The target was a cyclic nucleotide-binding domain-containing protein from the FCB group of bacteria. The site combined a helical stretch near its N-terminus with neighbouring strands and a loop, and the binder was a nanobody of 114 residues.

Target sequence: MFQRLLPRRSLEILKICRPRSFSDREVLFEFGHKSTEMHILLSGALGVNATDGTRIAELFPITSVGEMGVIAGEPRTATVVAHNRASVFDLSKIKLEVLLKKYPDIGFLIYRNVIGLLSERLNNTN

Starting nanobody: QVQLQESGGGLVQAGGSLRLSCAASGSISSDAIVGWYRQAPGKQREFVAISYLGESAYAGSVKGRFTISRDNAKNTVYLQMNSLEPEDTAVYYCNVIQSNSAYWGQGTQVTVSA

This is the structural model for those sequences.
């Protein structure tokens, strides 16, 4: 995520973030719920589960999660659960929308990540 | 593996200054994201200052009064706090993000009396 941004753009994201921690097996968000924030995973790991409990992906630091529903304006498409104690930065939808109006180049990189996740899911659903 | 230890906190009168230090047990990479956060009792930990690749950003409430810096030779991150107000009273935490990991210090108490 940050590797393709100028340092000033990365700081614009980071300064609107709030740190949070999740215990092992704690749910970050559930399928079908309203997408009000995305997260940047800083330490630990996250499991991405389908509605039937099937593990469809595992995420490792440093990466984003939950950006799809926030950017697309749609409900959560999966349940995300912490493995081990996970440390994240939370990024609210409202603050992100303000930021993306000011810096559309950040939006391009977030969309690229979303496309990658969707592509991975399509390959795994045969 | 990096361990972080904050120091330099204490009791200070409003209008005063403090300099916080965050000593790392290992090398802080030149591309590390370094920052300061604070938590007042009963409140969530909040952003104060952050530095990345020569750029810095600050929370609106501290902009112009606080300055983040780092000394790579000493593996130390600093927070210069000027014109302190009672509302700056909190435990201050150092954060370093590098090599796909985030490290946090144990915190140092800053108390600003009226």
């Amino acid at each position: 995520m940050f590797q393709r941004l100028l340092p000033r753009r990365s700081l614009e994201i980071l300064k609107i973030c709030r740190p949070r921690s999740f215990s092992d097996r704690e749910v970050l968000f559930e399928f079908g719920h309203k997408s009000t924030e995305m997260h940047i995973l800083l330490s630990g790991a996250l499991g991405v589960n389908a509605t039937d409990g099937t593990r469809i992906a595992e995420l490792f630091p440093i990466t984003s999660v939950g950006e799809m529903g926030v950017i697309a304006g749609e409900p959560r498409t999966a349940t995300v659960v912490a493995h081990n104690r996970a440390s994240v930065f939370d990024l609210s939808k409202i603050k992100l929308e303000v930021l993306l109006k000011k810096y559309p180049d950040i939006g391009f990189l977030i969309y690229r990540n979303v496309i990658g996740l969707l592509s991975e899911r399509l390959n795994n659903t045969n | 593996q990096v361990q972080l230890q904050e120091s330099g906190g204490g009791l200070v009168q409003a209008g005063g200054s403090l300099r916080l230090s965050c000593a790392a047990s290992g090398s802080i990479s030149s591309d590390a994201i370094v920052g300061w956060y604070r938590q007042a009792p009963g409140k969530q930990r909040e952003f104060v200052a952050i530095s990345y690749l020569g750029e810095s950003a600050y929370a609106g409430s501290v902009k112009g009064r606080f300055t983040i810096s780092r000394d790579n030779a000493k593996n130390t991150v600093y927070l210069q706090m000027n014109s302190l107000e009672p509302e700056d009273t909190a435990v201050y935490y150092c954060n370093v993000i590098q090599s796909n990991s985030a490290y946090w210090g144990q915190g140092t108490q800053v108390t600003v009396s009226a």

Numbering runs sequentially along each chain, not by an antibody scheme. Every structure and binding outcome here was computed, with no measured affinities behind them.

In the starting model, the nanobody's CDR2 lay along the target's helix from Pro7 to Lys15. Its framework met the target's Arg18, Pro19 and Phe89, and its CDR3 reached Leu42, Pro61 and Phe89. Each step altered the current lead, initially this design.

The first step changed alanine 57 to tryptophan in CDR2 and isoleucine 97 to phenylalanine in CDR3. The old residues had rested on the target's Leu11 and Lys15, and on its Phe89, respectively. Relative to the current lead, the variant was predicted to bind far worse. No reliable complex emerged, and either larger ring might have crowded the interface.

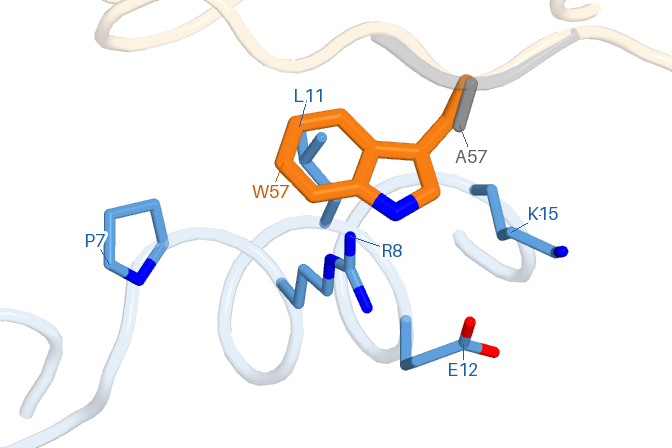
Alanine 57 to tryptophan, overlaid on the earlier pose by Pro7, Arg8, Leu11, Glu12 and Lys15, with the old side chain gray, the new one orange and target residues blue. Each close-up shows one of several predicted models, with close polar atoms joined by dashes; the text counts only contacts that most of the models share.

The next step combined alanine 57 to isoleucine, beside the target's Leu11 and Lys15, with serine 99 to threonine, at a CDR3 position without lasting contact. The pair strengthened predicted binding and entered the current lead. Ile57 additionally reached the target's Arg8 and Glu12, Thr99 grazed its Ile62, and the nanobody's Ser56 gained a backbone hydrogen bond to Arg8. Fuller coverage of the helix was a plausible cause, though neither substitution was tested alone.

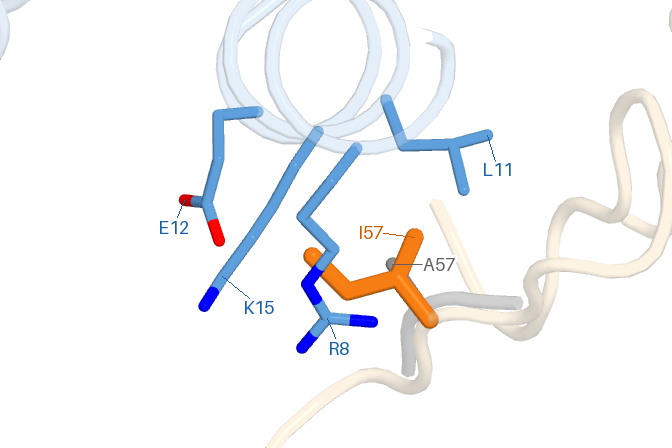
Alanine 57 to isoleucine, with the target's Arg8, Leu11, Glu12 and Lys15.

The nanobody was then modified by changing leucine 53 to glutamine, a CDR2 position lying against the target's Pro7. Predicted affinity held about steady, and the lead stayed. Glutamine kept the contact, suggesting that a fully hydrophobic side chain was unnecessary there.

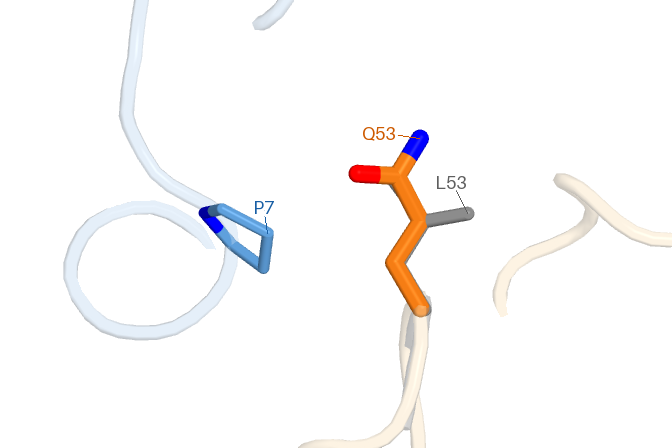
Leucine 53 to glutamine, with the target's Pro7.

Isoleucine 57 to phenylalanine replaced the side chain spanning the target's Arg8, Leu11, Glu12 and Lys15. The computed outcome was a large loss, and the substitution was dropped. The model found no dependable pose, perhaps because a rigid ring fitted poorly against the helix.

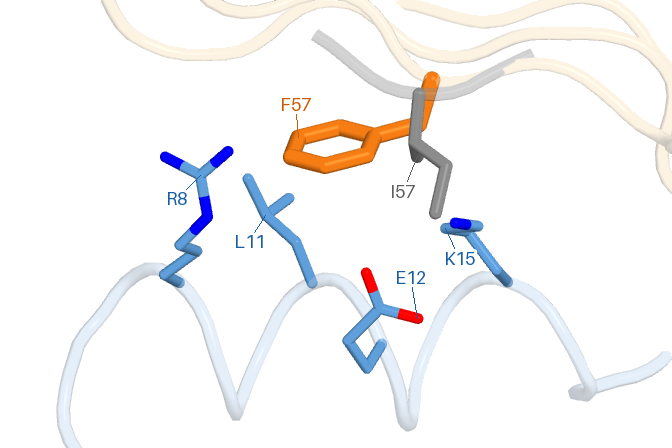
Isoleucine 57 to phenylalanine, with the target's Arg8, Leu11, Glu12 and Lys15.

Serine 51 to glycine came with glutamate 55 to serine. These CDR2 residues had brushed the target's Leu11 and leaned on its Pro7, respectively. Compared with the current lead, the pair was expected to bind far worse and was discarded. Its placement was uncertain. Glycine might have loosened the loop, or serine might have given up useful packing.

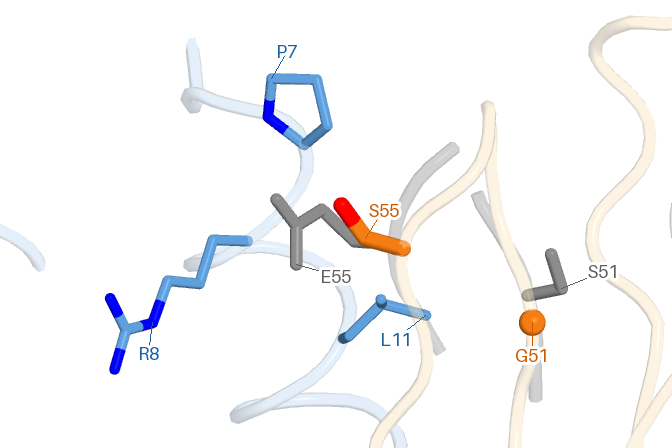
Glutamate 55 to serine and serine 51 to glycine, with the target's Pro7, Arg8 and Leu11.

Asparagine 95 to tyrosine altered a residue at the base of CDR3 that only skimmed the target's Phe89. It greatly weakened modelled binding and was not kept. No convincing complex formed, possibly because there was too little room for a second ring beside Phe89.

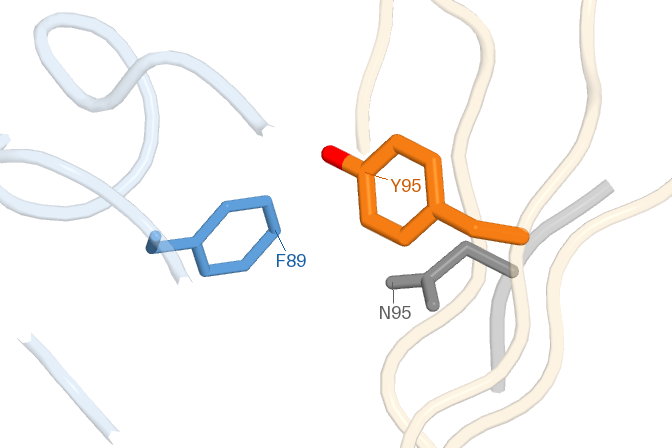
Asparagine 95 to tyrosine, with the target's Phe89.

Another step changed leucine 53 to tyrosine, again facing the target's Pro7. Predicted affinity stayed about level, so leucine remained. Tyrosine also lay on Pro7, but the familiar pairing of an aromatic ring with proline brought no evident benefit.

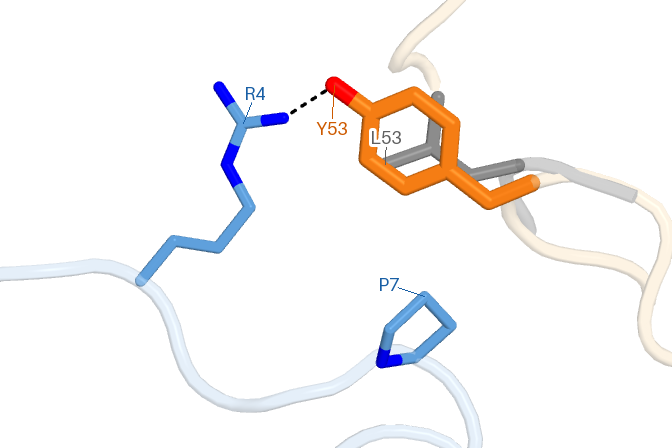
Leucine 53 to tyrosine, with the target's Arg4 and Pro7.

Leucine 53 to isoleucine, at the same Pro7 contact, was paired with serine 101 to leucine, where CDR3 lightly touched the target's Ile62. The predicted result was a heavy loss, and both were set aside. No pose could be trusted. Since position 53 had tolerated varied side chains, bulk at 101 was the likelier culprit, though this was unproven.

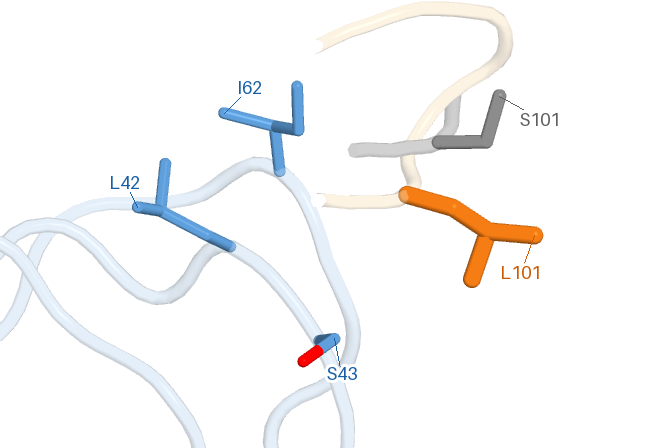
Serine 101 to leucine, with the target's Leu42, Ser43 and Ile62.

Asparagine 100 to aspartate put a charge on a CDR3 residue grazing the target's Pro61 and Ile62. The variant was predicted to bind worse than the current lead, which stood. The same faint contacts persisted and did not explain the decline, although a carboxylate near nonpolar residues can be costly.

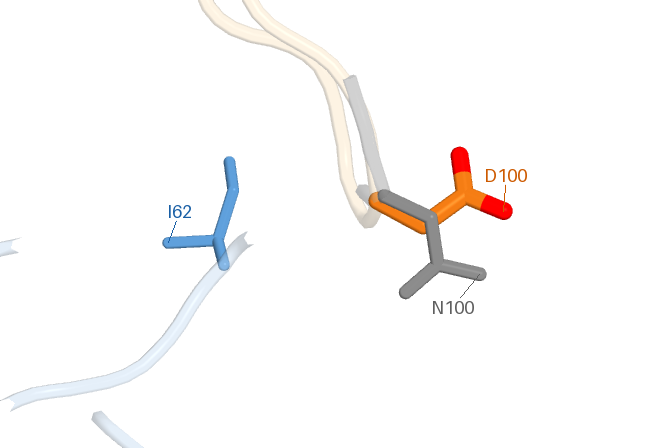
Asparagine 100 to aspartate, with the target's Ile62.

Serine 56 to glutamate accompanied threonine 99 to glutamate. The serine's backbone had bonded to the target's Arg8, while the threonine had brushed its Ile62. Together they sharply weakened predicted binding and were rejected. The backbone bond survived, but Glu99 made no lasting contact, and the nanobody's Trp104 lost a hydrogen bond to the target's Ser87. This hinted at a disturbance around CDR3, without clearing Glu56.

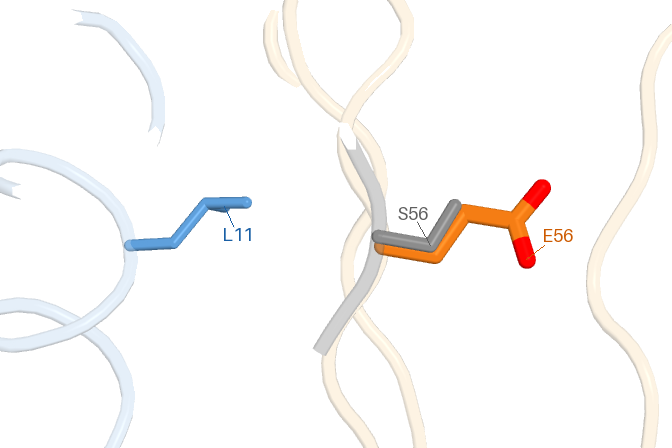
Serine 56 to glutamate, with the target's Leu11.

Position 53, against the target's Pro7, was next changed from leucine to arginine. Predicted affinity rose, and Arg53 joined the current lead. It kept the Pro7 contact, while the nanobody's Ile33 in CDR1 gained one with the target's Phe2. A small shift in seating might have helped, but no new partner accounted for the preference for arginine.

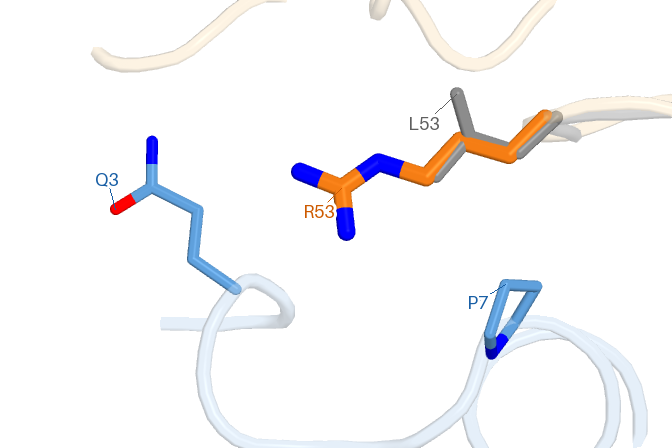
Leucine 53 to arginine, with the target's Gln3 and Pro7.

Serine 101 to glutamine lengthened a side chain at the edge of the target's Ile62. The modelled outcome was a large loss, so serine stayed. The light contact was unchanged and offered no explanation. Still, both larger residues tried here appeared in poor variants, suggesting that this part of CDR3 favored a small one.

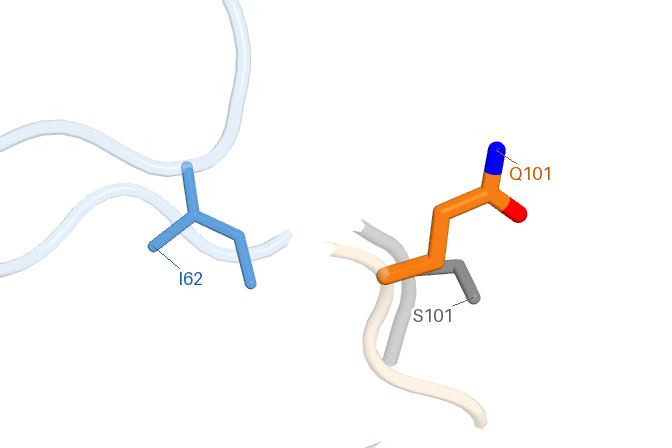
Serine 101 to glutamine, with the target's Ile62.

Isoleucine 50 to glutamate was combined with serine 51 to leucine in CDR2. The isoleucine had pressed on the target's Leu11 and Leu14, and the serine had grazed Leu11. Against the current lead, the variant was expected to bind far worse and was abandoned. It had no reliable pose. Burying a charge against leucines was a plausible penalty, as was added bulk at 51.

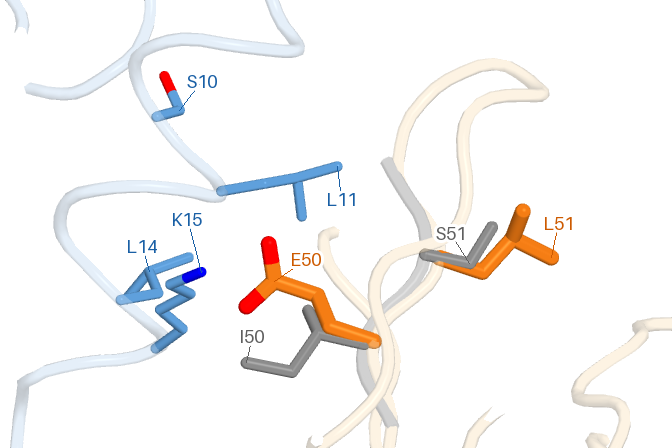
Isoleucine 50 to glutamate and serine 51 to leucine, overlaid on the earlier pose by the target's Ser10, Leu11, Leu14 and Lys15.

Isoleucine 57 to leucine exchanged isomers at a position then touching the target's Leu11 and Lys15. This weakened predicted binding, and isoleucine was retained. Leucine kept both contacts and added the target's Glu12, so touching more residues was not enough. Isoleucine's branch near the backbone perhaps fitted the helix more closely.

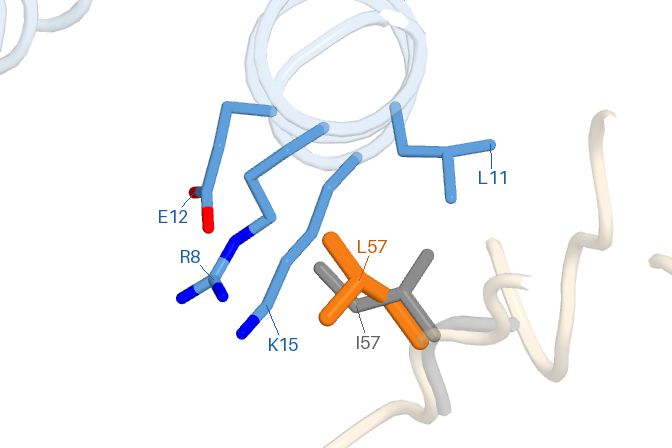
Isoleucine 57 to leucine, with the target's Arg8, Leu11, Glu12 and Lys15.

The nanobody was then modified by changing isoleucine 50 to alanine, trimming the side chain on the target's Leu11 and Leu14. Predicted affinity increased, and Ala50 became part of the current lead. Alanine only skimmed Leu11, but the nanobody's Ile57 regained the target's Arg8 and Glu12, and its Ile97 reached Leu14. Removing bulk apparently let the helix settle against these neighbours.

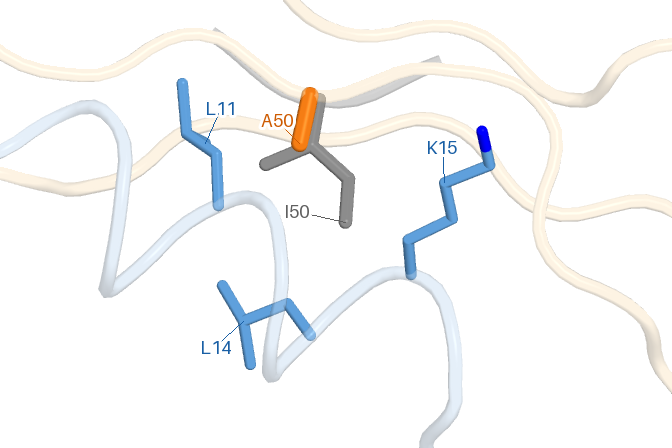
Isoleucine 50 to alanine, with the target's Leu11, Leu14 and Lys15.

Isoleucine 57 to tryptophan was tried with asparagine 100 to lysine. The old residues had covered the target's Arg8, Leu11, Glu12 and Lys15, and brushed its Pro61 and Ile62, respectively. The predicted outcome was a large loss, and neither was kept. Trp57 missed Arg8, while Lys100 remained peripheral. The nanobody's Ile97 also left the target's Leu14, and its Thr99 lost a hydrogen bond to the target's Gln3. The ring might have displaced the helix, though lysine could have contributed.

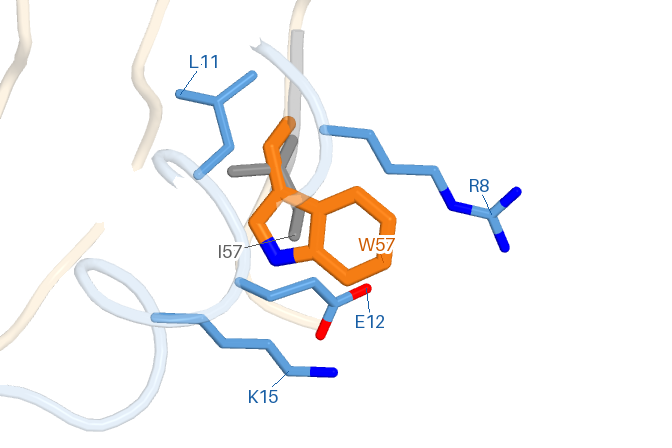
Isoleucine 57 to tryptophan, with the target's Arg8, Leu11, Glu12 and Lys15.

The best design overall therefore carried Ala50, Arg53, Ile57 and Thr99. It was predicted to bind far better than the starting nanobody, with a confidently modelled interface.

Final nanobody: QVQLQESGGGLVQAGGSLRLSCAASGSISSDAIVGWYRQAPGKQREFVAASYRGESIYAGSVKGRFTISRDNAKNTVYLQMNSLEPEDTAVYYCNVIQTNSAYWGQGTQVTVSA

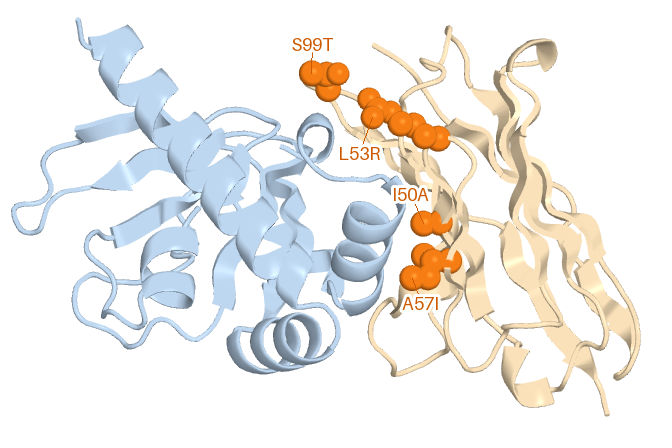
The whole final complex, with the target pale blue, the nanobody pale orange and side chains differing from the start as orange spheres.

The predictions favored a close, largely nonpolar fit to the target's N-terminal helical region. On the nanobody, this meant isoleucine at 57 across the target's Arg8, Leu11, Glu12 and Lys15, a small alanine at 50, and Ile33 and Ile97 against the target's Phe2 and Leu14. The nanobody's Tyr52, Glu55 and position 53 covered the target's Pro7, with arginine preferred at 53. Its Tyr37 and Trp104, never varied, supplied aromatic packing on the target's Pro19 and Phe89. Hydrogen bonds joined the nanobody's Gln44, Ser56 backbone, Thr99 and Trp104 to the target's Arg18, Arg8, Gln3 and Ser87, respectively.

The predictions disfavored aromatics or leucine at the nanobody's position 57, tyrosine at 95, aspartate at 100 and larger side chains at 101. Phenylalanine at 97, lysine at 100, glutamate at 50, 56 or 99, and changes at 51 or 55 appeared only in unfavorable pairs, so they remained suspect without being individually ruled out.